# Minibinder replacements against a Bacteroidota ester cyclase

The target was an ester cyclase from Bacteroidota.

Target sequence: MRKLMLFSFVILSVAYMSCNSAEGGMSTTAKKNLEVNTAIMKAYESGDFSKMGDYIAADAVDHGGEKGDIKGLENIVAEMKRYKEMVKDAKVEVVKEMVDDEYVMVWSKTSGTLTMDGMGMKAGDKTNMTGVDVAKFKDGKAVEHWIFMDVAEMNKMMQAMMPSTNSIPGDTILKMPKQ

Starting binder: MKTKLDKDEIAGKVIKAMLALDGVDFDELTDEHKEFIAKESSASGDPQLISFDAVDEVIEDVKERRRR

Computed backbone of the complex, before any changes:
Amino acid sequence: MRKLMLFSFVILSVAYMSCNSAEGGMSTTAKKNLEVNTAIMKAYESGDFSKMGDYIAADAVDHGGEKGDIKGLENIVAEMKRYKEMVKDAKVEVVKEMVDDEYVMVWSKTSGTLTMDGMGMKAGDKTNMTGVDVAKFKDGKAVEHWIFMDVAEMNKMMQAMMPSTNSIPGDTILKMPKQ
Amino acid sequence: MKTKLDKDEIAGKVIKAMLALDGVDFDELTDEHKEFIAKESSASGDPQLISFDAVDEVIEDVKERRRR
């Protein structure tokens, strides 16, 4: 049990006087937000995006886009589908959930297998990332999303994408993608 | 500017929740603690990164100070 148990022990003395049953827990709103967020995560994992409109607001914004905000349900779902194509057998292992009437925060480990070569990685390589997803809720639907990744894991991944030696003979022309 | 501030606010909520899981109140943090987490998290310039190691170090320092 956590060290807050000693602090909670003092508060428990006050609760006895109030005749409060010790059913302290999430509000009905927070429970619903968590259920909806879990449904989003399960839909992503299974690849069944058909009910995302029940979980995500039509005008929702995802701030986790590589190239900036992803605006609107259709674009968010399209981006989820793109990630599913890049990584097969994706699994989300929840480390912790932190929930209130406005936010669901999920600390998780995401794993999967790459389906394509790129960036010094190969199809079949395993991926593992730790992060915290934050979704803001309104009226039982997600309206905003952020993701925060661990600095150390991101640095390790960026180092793996760089060649260990930079000795490339001759002229090599790298062409950047157009927008 | 506003986009960066919005992300900093939400990152702060994440850090506060992480601290609370280990029984550390955000108000127990010194300015030095907060600066350390911010510096370690923003070293790449990406507001979507948090240094989990820096948060853990601060948690341990708070707990050590309590034991004095």

Every structure and effect described here was computed, and none was measured.

## Alanine in place of binder Lys13, tyrosine in place of Phe52, leucine in place of Asp53

Predicted affinity fell sharply, and this candidate could not be placed reliably on the target. In the starting design, the baseline for comparison, Lys13 lay against target Tyr103, Phe52 against target Trp107, Thr130 and Asp150, and Asp53 grazed target Ala152. Tyrosine's hydroxyl may have suited that site poorly, but no replacement was tested alone.

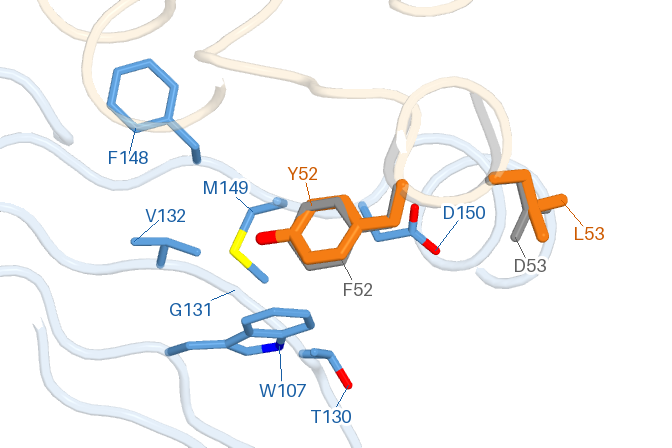
Tyr52 and Leu53, overlaid on the earlier pose near target Trp107, Thr130 and Asp150, with old side chains gray, new ones orange and target residues blue. Here and below, any dashes link polar atoms that lie close in one sampled model; only those that persist from model to model count as bonds in the text.

## Histidine in place of Gln48, serine in place of Ile50

This pair was expected to reduce affinity greatly, and yielded no dependable pose. Both original loop residues formed backbone hydrogen bonds with target Met149, while Ile50 also bonded to target Val151 and covered Phe148. Small, polar serine probably could not supply that hydrophobic cover.

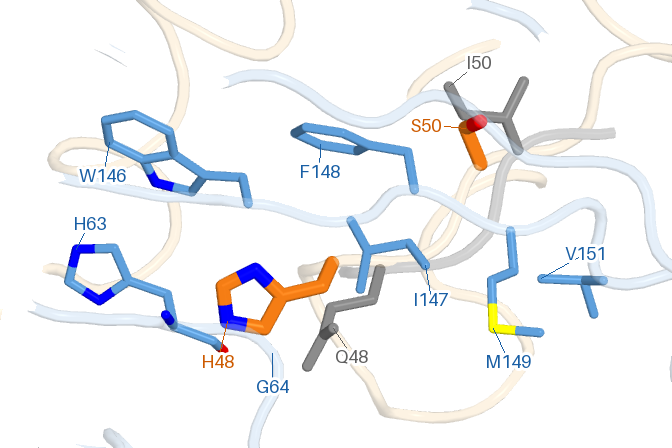
His48 and Ser50 near target Phe148, Met149 and Val151.

## Leucine in place of Ile10, methionine in place of Phe52

Predicted affinity fell. In the first helix, Leu10 kept target Trp146 and Phe148 but lost Tyr103 and Val134. Met52, in the third helix, lost target Thr130. The binder also shifted, pulling its Ala11 off target Phe148.

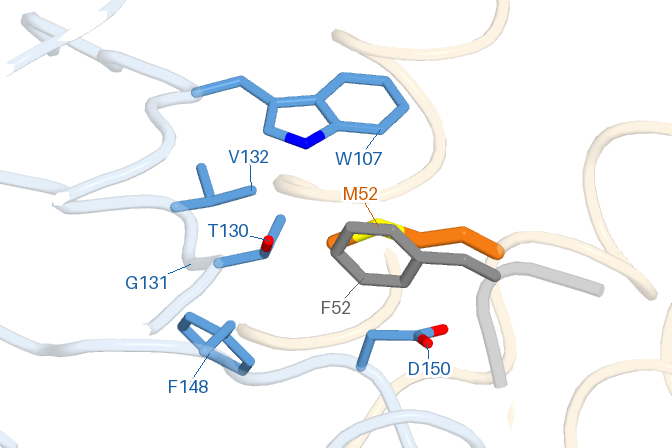
Methionine in place of Phe52, near target Trp107, Thr130 and Asp150.

## Valine in place of Ile10, leucine in place of Phe52

These replacements were expected to reduce affinity. The shorter Val10 no longer reached target Tyr103, and Leu52 missed target Thr130 while retaining the backbone hydrogen bond to Asp150. Hydrophobic character alone apparently did not preserve the fit.

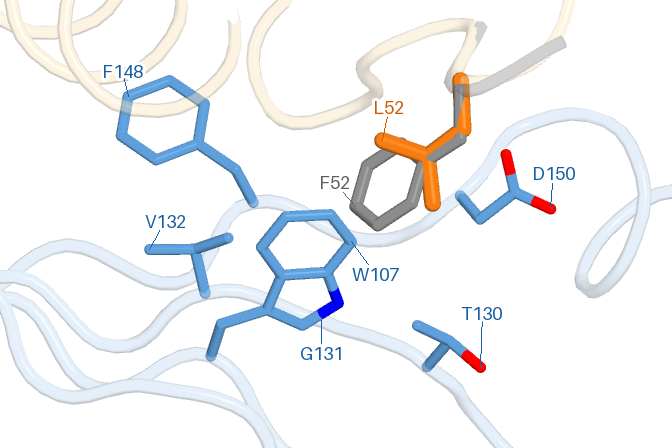
Leucine in place of Phe52, near target Trp107, Thr130 and Asp150.

## Phenylalanine in place of Met18, glutamate in place of Asp25

Predicted affinity hardly moved, so the baseline stayed. Phe18 rested on target Trp107 as methionine had, suggesting that either nonpolar side chain could serve. Neither acid at binder loop position 25 made lasting contact.

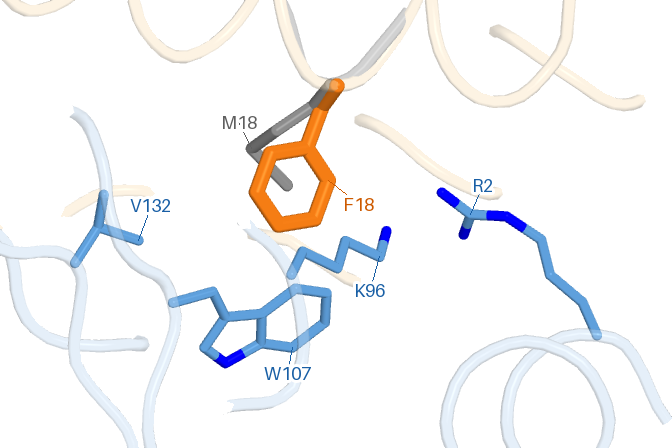
Phe18 near target Trp107 and Val132, with the old binder overlaid on the new pose.

## Glutamine in place of Lys13, methionine in place of Phe52

This candidate's predicted affinity fell. Gln13 gave up target Tyr103, whose ring had met lysine's long side chain, and Met52 lost target Trp107. A new contact between binder Ala17 and target Met105 apparently did not compensate.

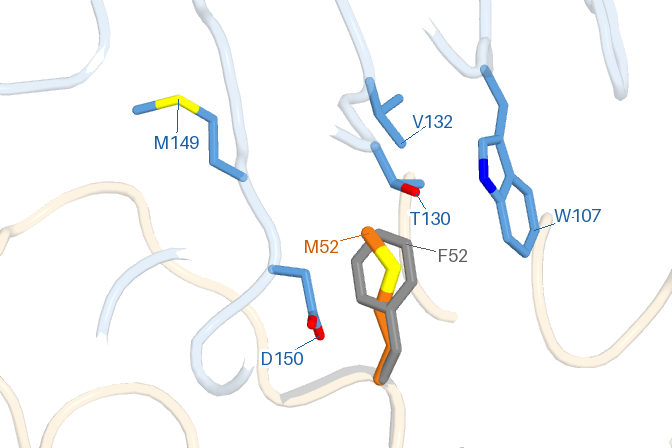
Met52 near target Trp107, Thr130 and Asp150, with the old binder overlaid on the new pose.

## Proline in place of Ile10, tryptophan in place of Phe36

Predicted affinity rose greatly, and this candidate became the baseline. Pro10 kept only target Trp146 and Phe148, while position 36, in the second helix, had no persistent contact before or after. Binder Lys13 gained a salt bridge to target Asp100, and binder Gln48 gained contact with target His63 and a hydrogen bond to the Ile147 backbone.

Proline's rigid ring often sits well against aromatic faces and may have settled the helix, though tryptophan's share could not be separated.

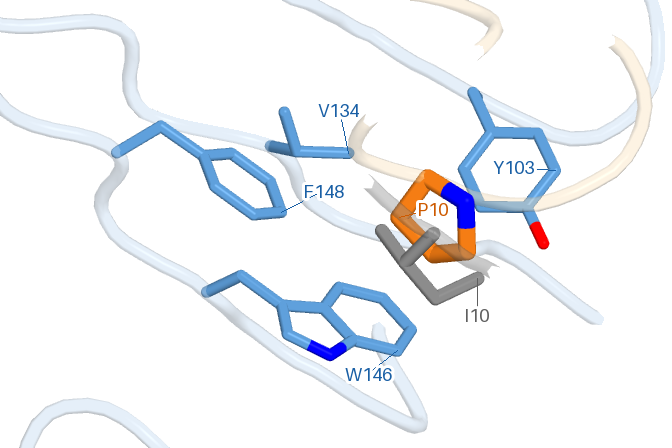
Proline in place of Ile10, near target Tyr103, Val134, Trp146 and Phe148.

## Valine in place of Pro10, methionine in place of Leu49

The pair was expected to reduce affinity. Val10 regained target Val134, and Met49 matched leucine's contacts with target Met149, Val151 and Met154. The contacts did not explain the decline.

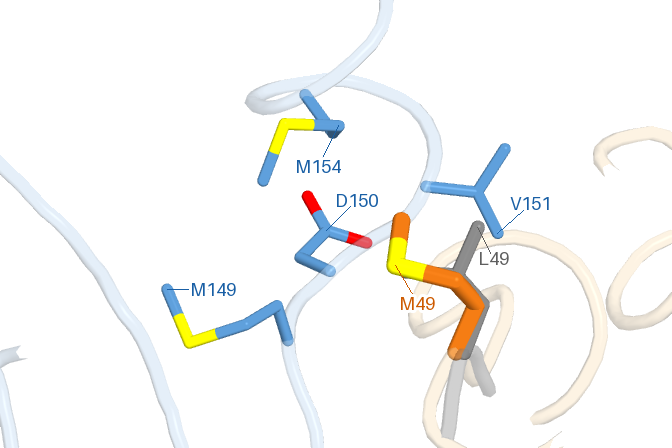
Methionine in place of Leu49, near target Met149, Val151 and Met154.

## Leucine in place of Pro10, isoleucine in place of Glu40

A steep fall in predicted affinity followed. Leu10 touched the same target aromatics as proline, while Ile40, in the second helix, lost glutamate's glancing contact with target Val151. Binder Gln48 also left target His63, and binder Ser51 left Val151, suggesting a loosened loop.

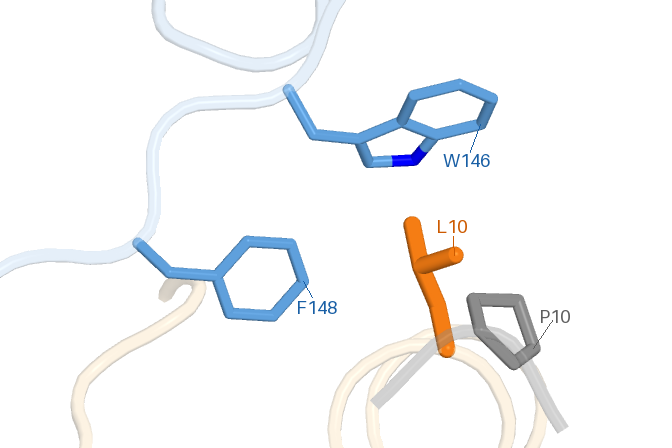
Leu10 near target Trp146 and Phe148, with the old binder overlaid on the new pose.

## Valine in place of Ala11, glutamate in place of both Ser41 and Asp53

Predicted affinity dropped substantially. Val11 still met target Phe148, perhaps with more bulk than suited it. The glutamates lost their predecessors' faint contacts with target Val151 and Ala152, respectively. Binder Ser51 also left Val151, although binder Leu49 gained target Ile168.

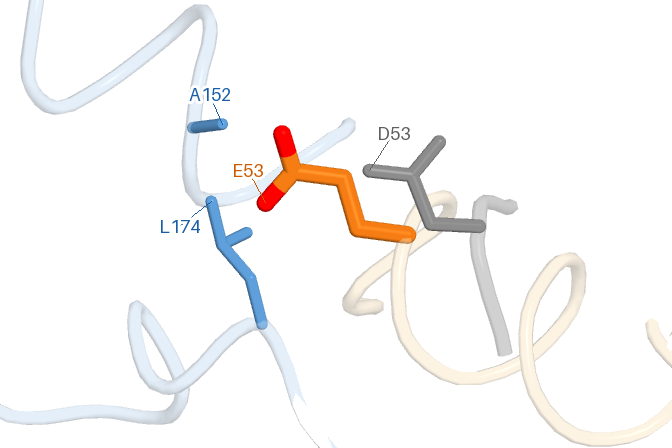
Glutamate in place of Asp53, near target Ala152 and Leu174.

## Phenylalanine in place of Glu40, leucine in place of Ser51

This candidate was expected to reduce affinity severely and had no trustworthy pose. Both original residues bordered target Val151, Glu40 only marginally. Bulkier hydrophobic side chains may have crowded that spot.

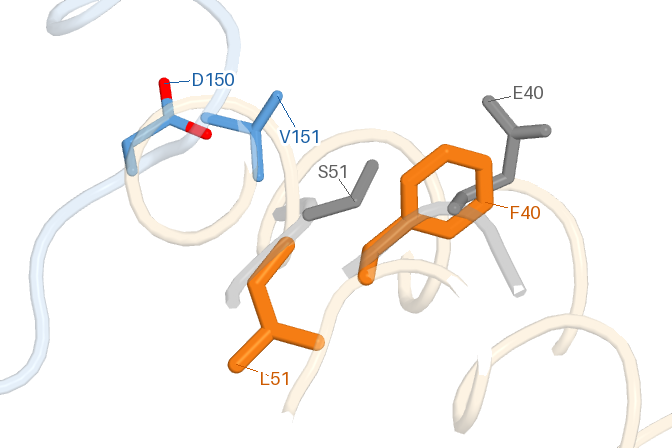
Phe40 and Leu51, overlaid on the earlier pose near target Asp150 and Val151.

## Proline in place of Ile50, tyrosine in place of Phe52

Predicted affinity plunged, again without a reliable arrangement. Proline lacks a backbone amide hydrogen, so it probably broke Ile50's pairing with target Met149 and Val151. Tyrosine, meanwhile, brought a hydroxyl into Phe52's site beside target Thr130.

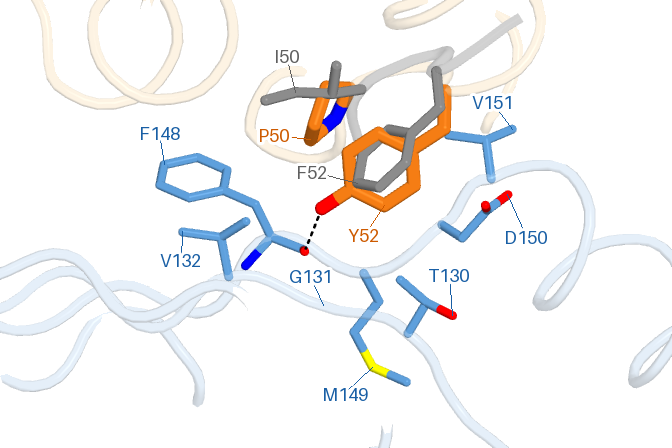
Pro50 and Tyr52 near target Thr130, Met149 and Val151.

## Threonine in place of Ser44, glycine in place of Gln48

These loop replacements were expected to enhance affinity and entered the baseline. Gly48 shed glutamine's contacts with target His63, Trp146, Ile147 and Phe148, yet kept the backbone hydrogen bond to Met149. Position 44 made no lasting contact either way. Glycine's flexibility may have eased the backbone pairing, though the contacts alone did not account for the gain.

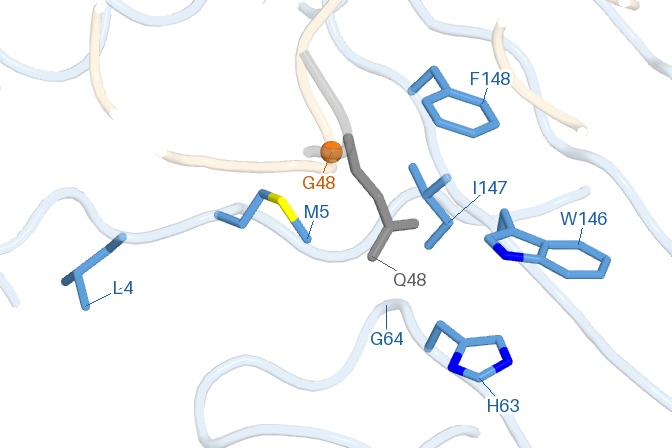
Glycine in place of Gln48, near target His63, Trp146, Ile147 and Phe148.

## Glutamate in place of Lys16, histidine in place of Leu21

Predicted affinity was essentially unchanged, and neither replacement was kept. In the first helix, position 16 stayed clear of the target, and His21 preserved leucine's contacts with target Lys96 and Trp107. Binder Trp36 gained target Lys175 and Met176, and binder Asp61 gained Met176, but binder Phe52 lost Trp107.

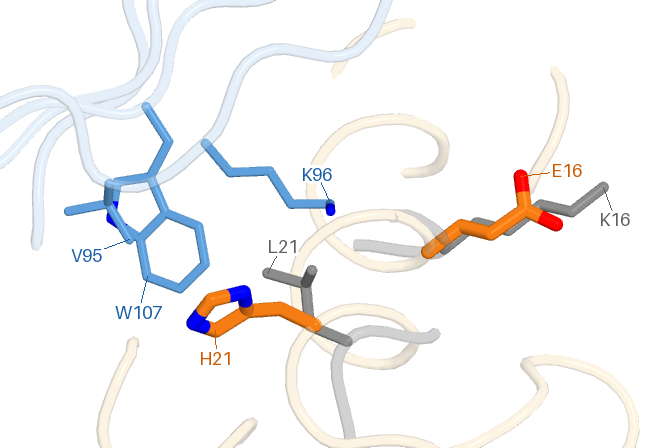
His21 and Glu16, with target Val95, Lys96 and Trp107.

## Histidine in place of Pro10, serine in place of Ala11

Affinity was predicted to fall steeply. His10 kept target Trp146 and Phe148 and added a hydrogen bond to Tyr103, while Ser11 remained on Phe148. Partly burying polar groups against this aromatic patch may have cost more than the bond returned.

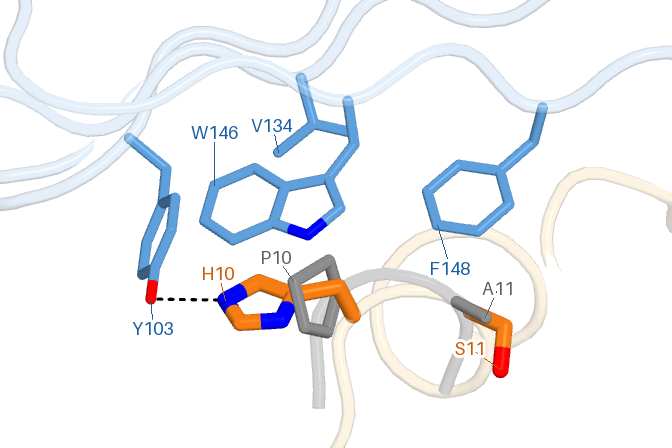
His10 and Ser11 near target Tyr103, Trp146 and Phe148.

## Lysine in place of Leu49, leucine in place of Phe52

Here predicted affinity fell heavily. Lys49 lost target Met149 and brought charge to the nonpolar Val151 and Met154, probably a poor match. Leu52 again missed target Thr130. The pose shifted, with binder Val14 gaining target Met105.

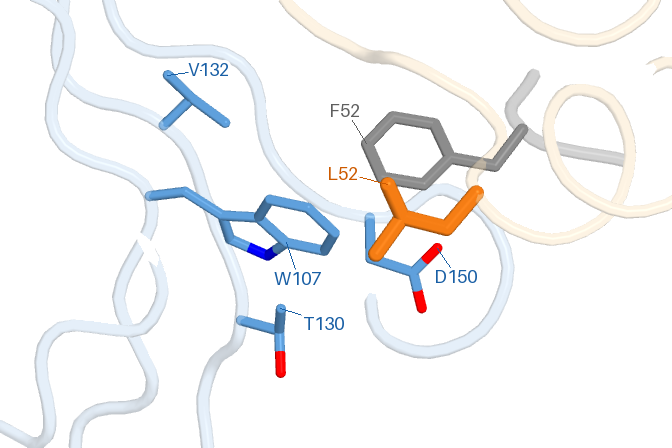
Leucine in place of Phe52, near target Trp107, Thr130 and Asp150.

## Leucine in place of both Ala11 and Ala17, serine in place of Thr44

This combination was expected to reduce affinity. Leu11 stayed on target Phe148, Leu17 exchanged target Met98 for Lys96 and Met105, and position 44 still lacked steady contact. Binder His33 and Trp36 reached the target's tail, but binder Leu21 lost target Lys96 and binder Ser51 lost Val151. As with valine, extra bulk at position 11 may have disturbed the fit.

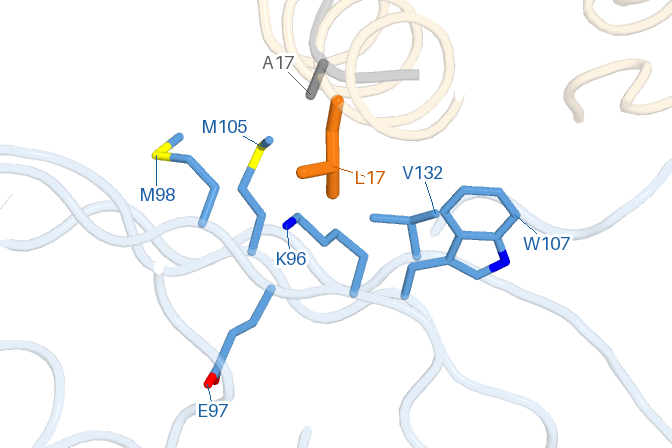
Leucine in place of Ala17, near target Lys96, Met98 and Met105.

## Leucine in place of Ala17, histidine in place of Leu21, glutamate in place of Asp31

Predicted affinity rose, and all three replacements were kept. Leu17 again traded target Met98 for Lys96 and Met105, while His21 added target Val95 to Lys96 and Trp107. Position 31, in the second helix, had no steady contact before or after. Binder His33 and Trp36 gained target Met176, Trp36 also met Lys175, and binder Phe52 lost Trp107.

Leu17 and His21 had each appeared in candidates that brought no gain, so they may have worked together to cover the target's strands.

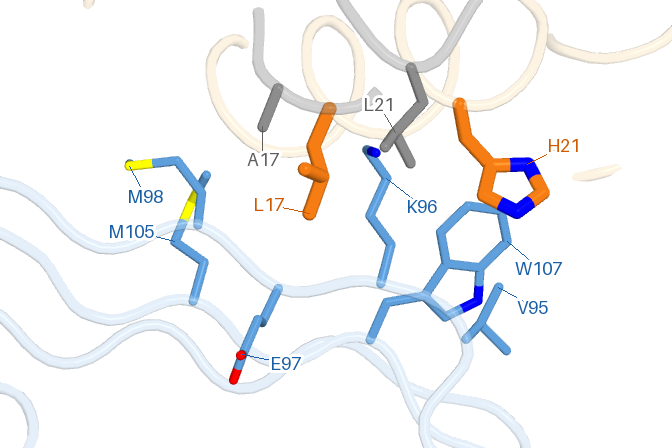
Leu17 and His21 near target Val95, Lys96, Met105 and Trp107.

## The final design

That last candidate was the best overall, with a confidently modelled interface and predicted affinity far above the start. It carried Pro10, Leu17, His21, Glu31, Trp36, Thr44 and Gly48.

Final binder: MKTKLDKDEPAGKVIKLMLAHDGVDFDELTEEHKEWIAKESSATGDPGLISFDAVDEVIEDVKERRRR

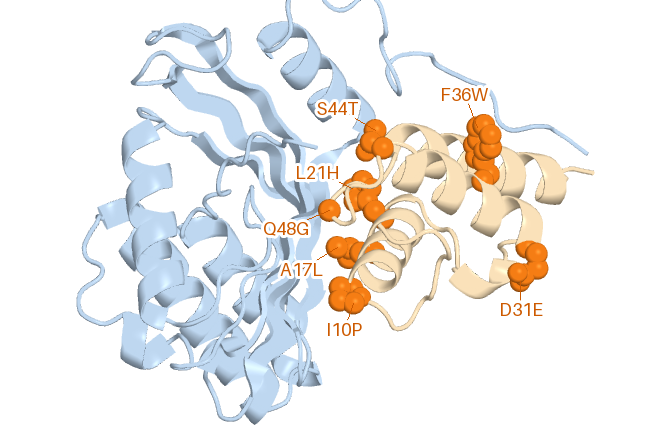
The final complex, with the target pale blue, the binder pale orange and side chains differing from the start as orange spheres.

## What the predictions favored

Along the binder's first helix, the predictions favored compact, nonpolar Pro10 and Ala11 against target Trp146 and Phe148, long Lys13 on target Tyr103, and Val14 on target Val132 and Phe148. Binder Leu17, Met18 and His21 covered the surface around target Lys96, Met105 and Trp107.

In the binder's loop, they favored Gly48 and Ile50 pairing with the target backbone at Met149 and Val151, with hydrophobic Leu49 and small Ser51 alongside. Phenylalanine was preferred at binder position 52, beside target Thr130 and Asp150. Binder Trp36 lay along the target's tail from Leu174 to Pro177, and binder Asp46 and Glu64 formed salt bridges with target Lys3 and Lys178, although those bridges were never tested directly.

The predictions argued against giving up Pro10 or Phe52, enlarging Ala11 or Ser51, charging position 49, and putting serine or proline at position 50. Because replacements always came in groups, each preference remained an inference.